# Reading a nanobody's interface with a DjlA domain protein

The target, a co-chaperone DjlA N-terminal domain-containing protein from Comamonadaceae: MRSYPCNSPRAAARVVALTALADGHISPSELGALDRLEAAARLGLSSAELQQVVQHLSEDLVATAYAQWGTACQIDPAVLQSLMAEVTDPALRVVTLELCAQVAQADFHVTDAEHGLVRTASRRWSLDDPLLQPPR

The starting binder, a 120-residue nanobody: QVQLVESGGGMVQPGGSLRLSCAASGFTFSNYLMSWVRRAPGKGPEWVSVISGSTGIASYADSVEGRFTISRDNAKNTLYLQMNSLKPEDTALYYCARYKRLTYSEPDYWGQGTQVTVSS

The two are predicted to dock like this:
Amino acid sequence: MRSYPCNSPRAAARVVALTALADGHISPSELGALDRLEAAARLGLSSAELQQVVQHLSEDLVATAYAQWGTACQIDPAVLQSLMAEVTDPALRVVTLELCAQVAQADFHVTDAEHGLVRTASRRWSLDDPLLQPPR
Amino acid sequence: QVQLVESGGGMVQPGGSLRLSCAASGFTFSNYLMSWVRRAPGKGPEWVSVISGSTGIASYADSVEGRFTISRDNAKNTLYLQMNSLKPEDTALYYCARYKRLTYSEPDYWGQGTQVTVSS
Repeated sequence: MRSYPCNSPRAAARVVALTALADGHISPSELGALDRLEAAARLGLSSAELQQVVQHLSEDLVATAYAQWGTACQIDPAVLQSLMAEVTDPALRVVTLELCAQVAQADFHVTDAEHGLVRTASRRWSLDDPLLQPPR
Repeated sequence: QVQLVESGGGMVQPGGSLRLSCAASGFTFSNYLMSWVRRAPGKGPEWVSVISGSTGIASYADSVEGRFTISRDNAKNTLYLQMNSLKPEDTALYYCARYKRLTYSEPDYWGQGTQVTVSS
């Protein structure tokens, strides 16, 4: 797993990308949601930079993940913890978690893997879980 | 032109409660993260809390967690801070602040602040 500078746009974007990759691939609806939500701009990235973060995360997960070999994709909690450690700024945490929830809800069906990621991030950052509350 | 006007400050005894308000105008309120920042006498600015406009997700400084509640009413363009179990250490000038939509490193607009004094 590569490192990004703490509180950098790429560090936050990688947490969002992990939610989109929770099932082992990013769906067309999740790609469309990233564009509609203006996720790159909201995190201070170009669209090309966000695509690069998604690509590099996919490569890193394949390089490290036994579970991607033959079963339903399960993200190691240690991976999520290491990515979340690079986001410490409270405003950035709120934006990042908000985008995670919005991406997870993109096709009106939130998978168990997505729920698990969002719930874990909510608890570690001491934020309310956005998937337990209706959208406003 | 962006305008943020804080109100609701005052003097209270330790253990008391206050509710601060911030009236916002000149921008689309619901599109922006909003925060409360305070400046105690002789100290620099200290971030207190932040809340999202779209989801209402909120975060708090450790020093106020469990005692303060940030909220917003997007229909009234108003930000709130409910302060309970107030301590002398909470004495400060409290500012309503707006974050830039595209970066989150620091707020781009503040009000003039409202004074909170916690003293016996």

The site is largely helical. The target's Pro90, Ala91, Leu92, Val94, Val95 and Leu97 form a hydrophobic patch, flanked by the acidic Glu98, by Ala41 and Arg42, and by the loop residues Leu127 and Pro130. The nanobody meets it with all three binding loops, CDR1 to CDR3, and its framework residue Trp47.

All structures and binding outcomes here are computational estimates, and none has been measured. Residues are numbered sequentially along each chain, without an antibody numbering scheme. Each variant makes one substitution in the working design, the best so far, and is judged against it.

## 1. Serine 54 to glutamine

Does changing serine 54 to glutamine reduce the binder's predicted hold on the target?

No, the predicted hold becomes firmer. Ser54, in CDR2, hydrogen-bonds to the target's Glu98, whereas glutamine rests against that residue. The longer polar side chain may offer enough surface to outweigh the lost bond. Gln54 joins the working design.

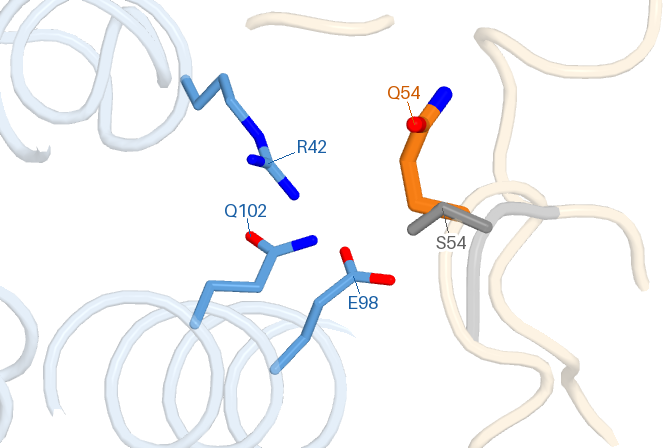
Serine 54 (gray) to glutamine (orange), with the target's Arg42, Glu98 and Gln102 in blue. Dashes in these pictures mark polar contacts in a single prediction; a bond that most other predictions lack is treated as absent in the text.

## 2. Arginine 101 to isoleucine

With arginine 101 changed to isoleucine, is modelled binding tightened or loosened?

Greatly loosened, according to the prediction. Arg101, in CDR3, only grazes the target's Arg42, and isoleucine lies more fully against it, so these contacts do not explain the loss. The positive charge may matter, and Arg101 stays.

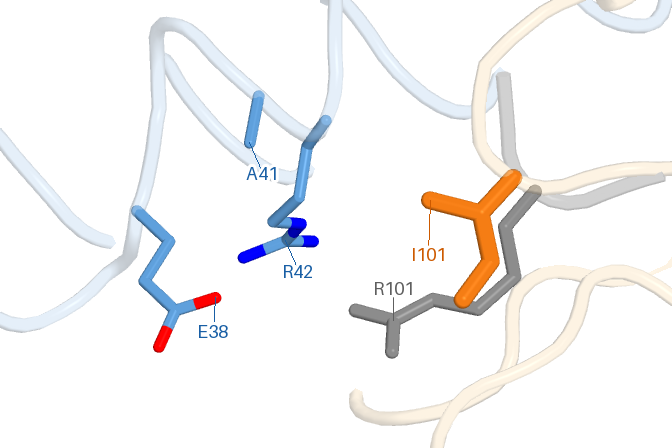
Arginine 101 to isoleucine, with the target's Glu38, Ala41 and Arg42.

## 3. Isoleucine 57 to leucine

Does changing isoleucine 57 to leucine strengthen predicted binding?

No, predicted binding stays about the same. From this CDR2 position, both isomers cover the target's Val94, Leu97 and Leu127, although leucine trades Glu98 and Pro130 for Asp128. The shared hydrophobic contacts probably matter most. Ile57 is retained.

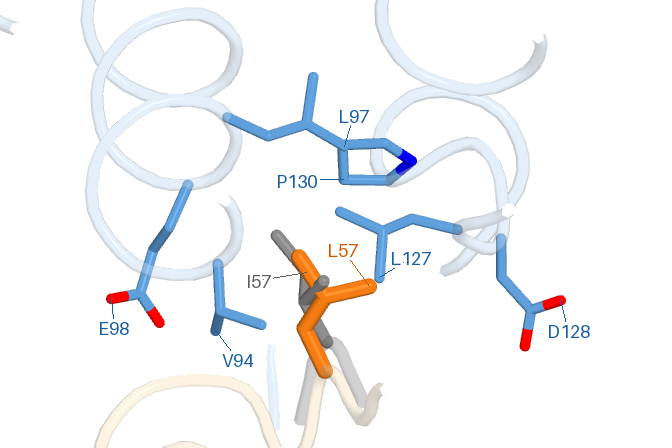
Isoleucine 57 to leucine, with the target's Val94, Leu97, Glu98, Leu127, Asp128 and Pro130.

## 4. Serine 52 to leucine

Say we change serine 52 to leucine. Gain, loss, or no real change in computed binding?

A large computed loss. Ser52, in CDR2, hydrogen-bonds to the target's Glu98, and with leucine the binder cannot be placed reliably. Losing the hydroxyl, adding bulk, or both could be responsible. Serine stays.

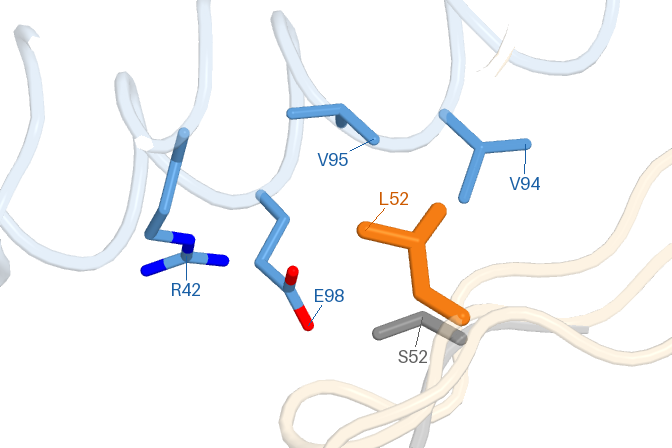
Serine 52 to leucine, laid onto the working design's pose, with the target's Arg42, Val94, Val95 and Glu98.

## 5. Serine 52 to tryptophan

Compare the serine 52 to tryptophan variant with the working design: which is expected to bind more tightly?

The prediction favors the working design by far, so it stands. The variant has no dependable binding arrangement. A large indole ring probably cannot fit where serine's small hydroxyl reaches the target's Glu98.

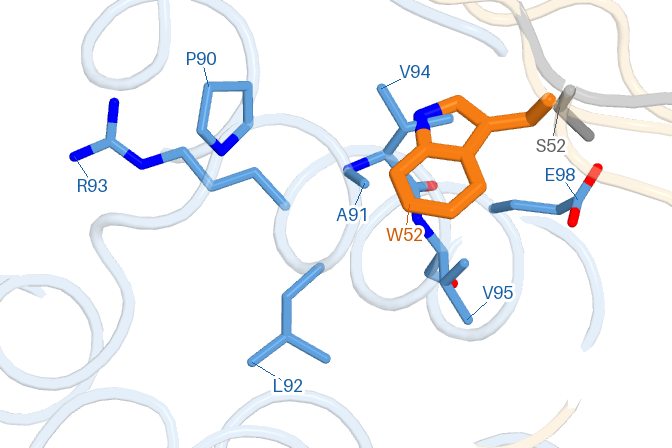
Serine 52 to tryptophan, laid onto the working design's pose, with the target's Pro90 through Val95 and Glu98.

## 6. Serine 59 to leucine

Does changing serine 59 to leucine weaken the binder's modelled grip?

Yes, the modelled grip is much weaker. Ser59, in CDR2, brushes the target's Pro90, Val94 and Leu127, and with leucine the binder's placement becomes uncertain. These neighbors are hydrophobic, but there may be too little room for a larger side chain. Ser59 remains.

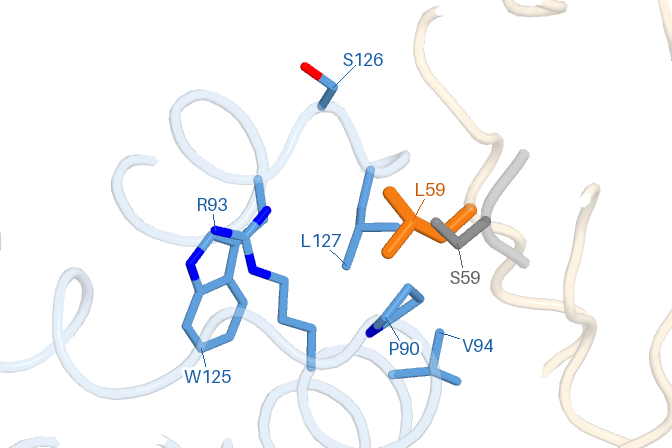
Serine 59 to leucine, with target residues including Pro90, Val94 and Leu127.

## 7. Serine 52 to arginine

With serine 52 changed to arginine, is predicted binding tighter or looser?

Far looser, the prediction suggests. Arginine could in principle replace serine's hydrogen bond to the target's Glu98 with a salt bridge, yet no convincing complex emerges. As with leucine and tryptophan, size is a plausible obstacle. Serine is kept.

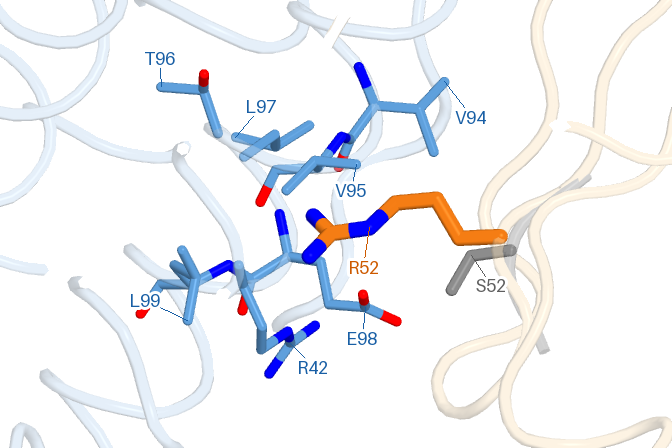
Serine 52 to arginine, laid onto the working design's pose, with the target's Arg42 and Val94 through Leu99.

## 8. Tyrosine 104 to phenylalanine

Does changing tyrosine 104 to phenylalanine strengthen computed binding?

No, computed binding gets weaker. Tyr104, in CDR3, hydrogen-bonds to the backbone of the target's Arg42 and lies against Ala91 and Val95. Phenylalanine lacks the hydroxyl and instead touches Arg42, Leu43, Leu92 and Val95. An aromatic ring may sit less well here without its polar anchor. Tyr104 stays.

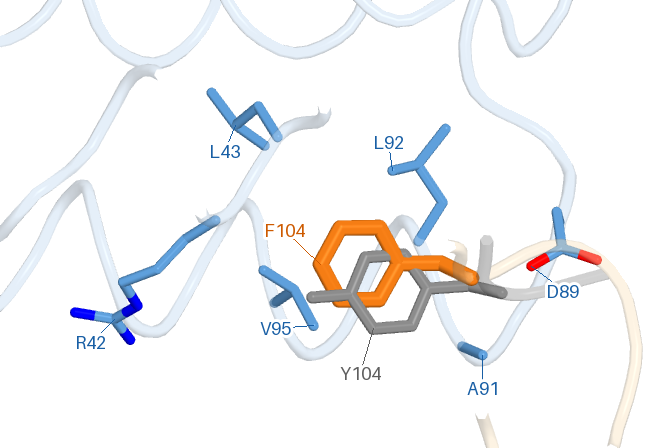
Tyrosine 104 to phenylalanine, with target residues including Arg42, Leu43, Ala91, Leu92 and Val95.

## 9. Alanine 58 to proline

Suppose we change alanine 58 to proline. Is a gain, a loss, or no real change in binding expected?

A large loss is expected. Ala58, in CDR2, has only slight contact with the target's Val94 and Leu127, and the variant cannot be positioned with confidence. Proline restricts the backbone and removes its amide hydrogen, which may distort this segment. Alanine is retained.

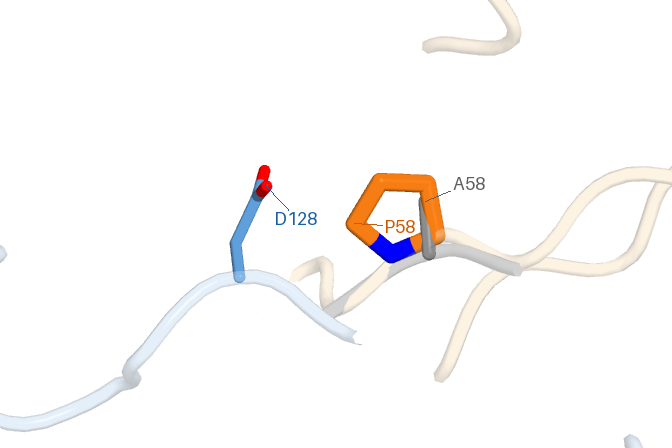
Alanine 58 to proline, with the target's Asp128.

## 10. Valine 50 to leucine

Which is predicted to bind more tightly, the valine 50 to leucine variant or the working design?

Neither; their predictions look equivalent. Val50, in CDR2, rests on the target's Ala91, and leucine also reaches Pro90 and Val94. Touching more residues need not improve an interface, and Val50 remains.

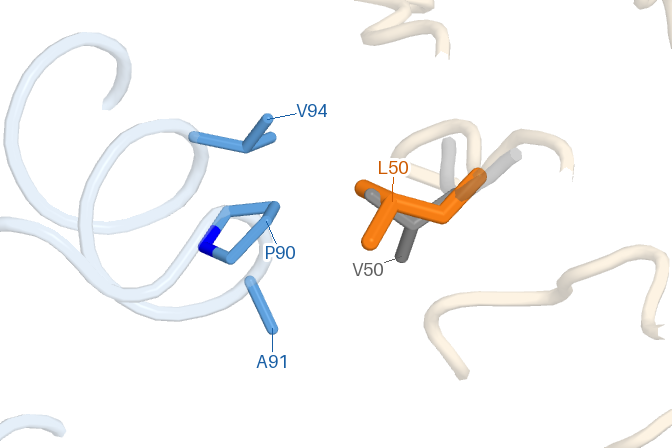
Valine 50 to leucine, with the target's Pro90, Ala91 and Val94.

## 11. Serine 52 to glutamate

Does changing serine 52 to glutamate reduce the binder's computed hold?

Yes, the computed hold is sharply reduced. Serine's hydrogen bond to the target's Glu98 gives way to an uncertain binding arrangement. Repulsion between carboxylates may contribute, but neutral and positive replacements also fare badly, suggesting a need for small size, a hydroxyl, or both. Ser52 stays.

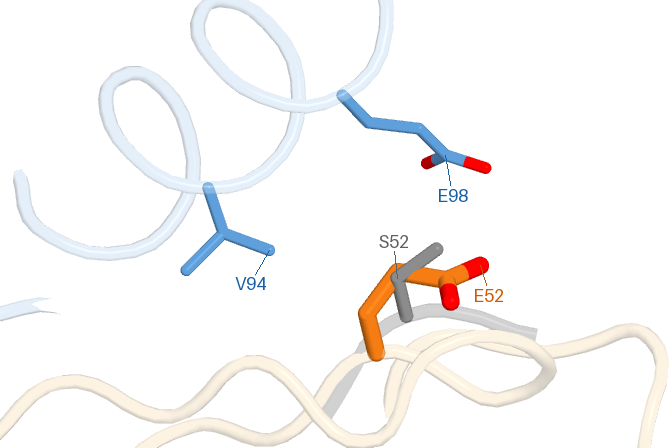
Serine 52 to glutamate, with the target's Val94 and Glu98.

## 12. Threonine 55 to leucine

With threonine 55 changed to leucine, is modelled binding tightened or loosened?

Greatly tightened, according to the model. At this CDR2 position, leucine gives up threonine's side-chain hydrogen bond to the target's Glu98, keeps the backbone bond and packing, and extends to Gln102. Its hydrocarbon surface may suit the methylene groups of both target residues.

Elsewhere, the binder's Ser52 now presses against Glu98, its Gln54 adds a backbone hydrogen bond to that residue, and its Arg101 forms a salt bridge with the target's Glu38. The benefit may therefore be spread across the interface. Leu55 joins Gln54 in the working design.

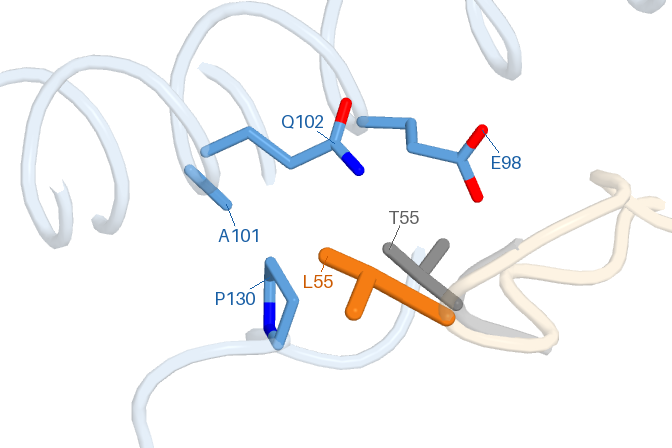
Threonine 55 to leucine, with the target's Glu98, Ala101, Gln102 and Pro130.

## 13. Tyrosine 104 to isoleucine

Does changing tyrosine 104 to isoleucine strengthen predicted binding?

No, predicted binding is about the same. Isoleucine loses the bond to the target's Arg42 backbone, keeps Leu92 and Val95, and adds Ala91. The binder's Val50 and Leu102 also gain contact with the target's Val94 and Ala41, respectively. The hydrogen bond thus seems dispensable when packing compensates, as it apparently does not with phenylalanine in the earlier working design. Tyr104 is kept.

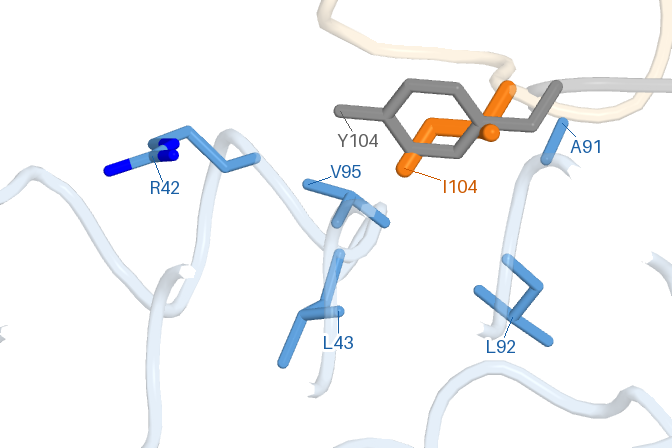
Tyrosine 104 to isoleucine, with the target's Arg42, Leu43, Ala91, Leu92 and Val95.

## 14. Glycine 53 to glutamine

Say we change glycine 53 to glutamine. Gain, loss, or no real change in computed binding?

No real change is computed. Gly53, in CDR2, skims the target's Glu98, while glutamine makes a backbone hydrogen bond to it and also bonds to Arg42. The binder's Val50 and Ser52 settle against the target's Val94, but its Gln54 loses packing against Glu98. These shifts may cancel out. Gly53 stays.

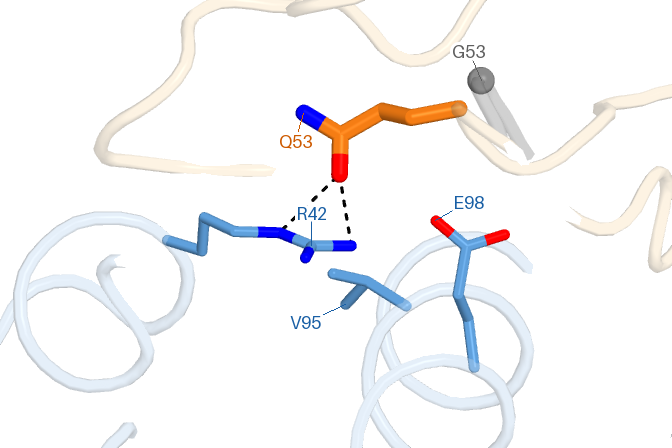
Glycine 53 to glutamine, with the target's Arg42, Val95 and Glu98.

## 15. Isoleucine 51 to phenylalanine

Compare the isoleucine 51 to phenylalanine variant with the working design: which has tighter predicted binding?

The working design is predicted to bind far more tightly, and it stands. Ile51, in CDR2, hardly reaches the target's Val94, and phenylalanine makes no consistent target contact. So small a difference does not explain the loss, though the ring might disturb the nanobody's own packing.

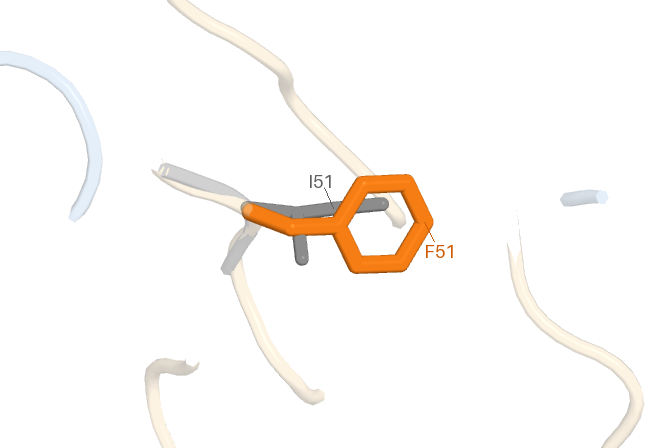
Isoleucine 51 to phenylalanine, with no target residue near enough to be drawn.

## 16. Tyrosine 99 to methionine

Does changing tyrosine 99 to methionine reduce the binder's modelled hold?

No, the modelled hold is essentially unaffected. Tyr99, in CDR3, leans on the target's Ala91, which methionine only grazes. New contacts from the binder's Val50 and Ser52 to the target's Val94 may compensate. Tyr99 remains.

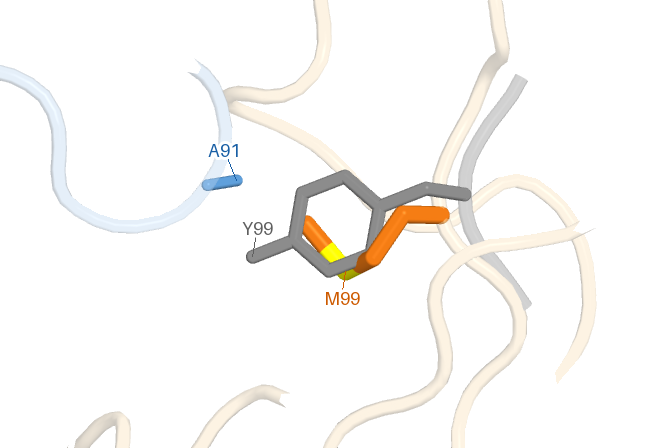
Tyrosine 99 to methionine, with the target's Ala91.

## 17. Leucine 33 to aspartate

With leucine 33 changed to aspartate, is predicted binding tightened or loosened?

Loosened, by the look of the prediction. Leu33, in CDR1, covers the target's Ala91, Val94 and Val95. Aspartate gives up that packing and brings a negative charge near Glu98, both likely penalties. The binder's Tyr104 also loses its bond to the target's Arg42, although its Leu102 gains contact with the target's Ala41. Leu33 stays.

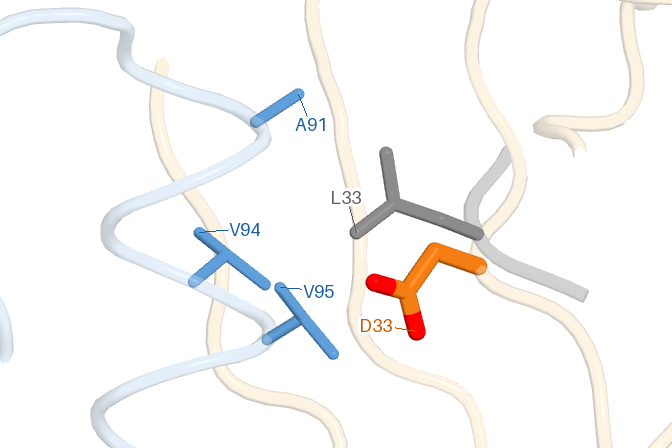
Leucine 33 to aspartate, with the target's Ala91, Val94 and Val95.

## 18. Leucine 102 to glycine

Does changing leucine 102 to glycine strengthen computed binding?

Yes, computed binding strengthens. Leu102, in CDR3, lightly touches the target's Ala41, Leu43 and Gly44, and glycine brushes these and Arg42. The binder's Arg101 now lies against the target's Arg42, suggesting that less bulk or more backbone freedom lets the loop settle. Gly102 is carried forward.

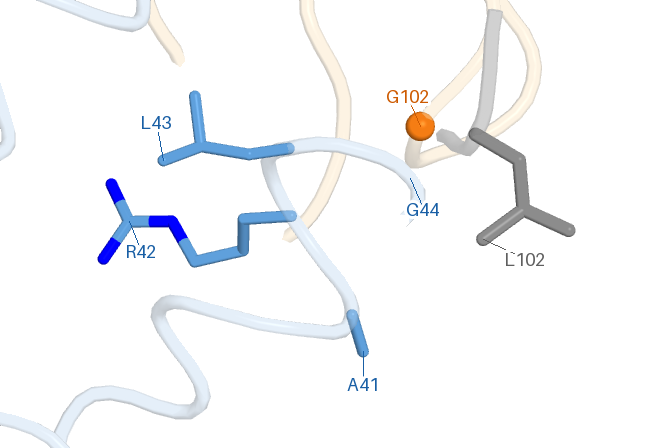
Leucine 102 to glycine, with the target's Ala41, Arg42, Leu43 and Gly44.

## The resulting design

The best design overall combines serine 54 to glutamine, threonine 55 to leucine and leucine 102 to glycine. It is predicted to bind far better than the start, and its interface is modelled with confidence.

Its sequence: QVQLVESGGGMVQPGGSLRLSCAASGFTFSNYLMSWVRRAPGKGPEWVSVISGQLGIASYADSVEGRFTISRDNAKNTLYLQMNSLKPEDTALYYCARYKRGTYSEPDYWGQGTQVTVSS

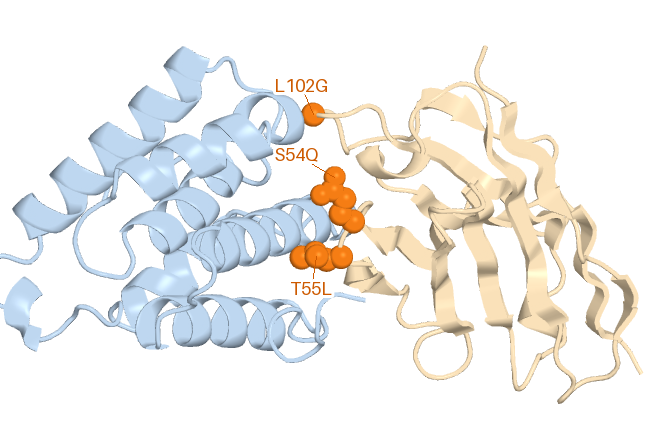
The whole final complex, with the target pale blue, the binder pale orange and the side chains that differ from the start as orange spheres.

## What this target wants from a binder

The predictions favor a CDR2 that surrounds the target's Glu98: a small, hydrogen-bonding serine at 52, with glutamine at 54 and leucine at 55 supplying packing and backbone bonds. They also favor nonpolar cover for the hydrophobic patch, provided by the binder's Leu33, Val50, Ile57, Tyr99, Tyr104 and the untested Trp47. Leucine at 50 or 57, methionine at 99 and isoleucine at 104 each serve about equally well. In CDR3, they prefer arginine at 101, which pairs with the target's Glu38 despite the nearby positive Arg42, and glycine at 102.

The predictions argue against larger side chains at binder positions 51, 52 and 59, proline at 58, aspartate at 33, isoleucine at 101 and phenylalanine at 104. Several of these positions scarcely contact the target, so light contact alone does not make a residue safe to replace.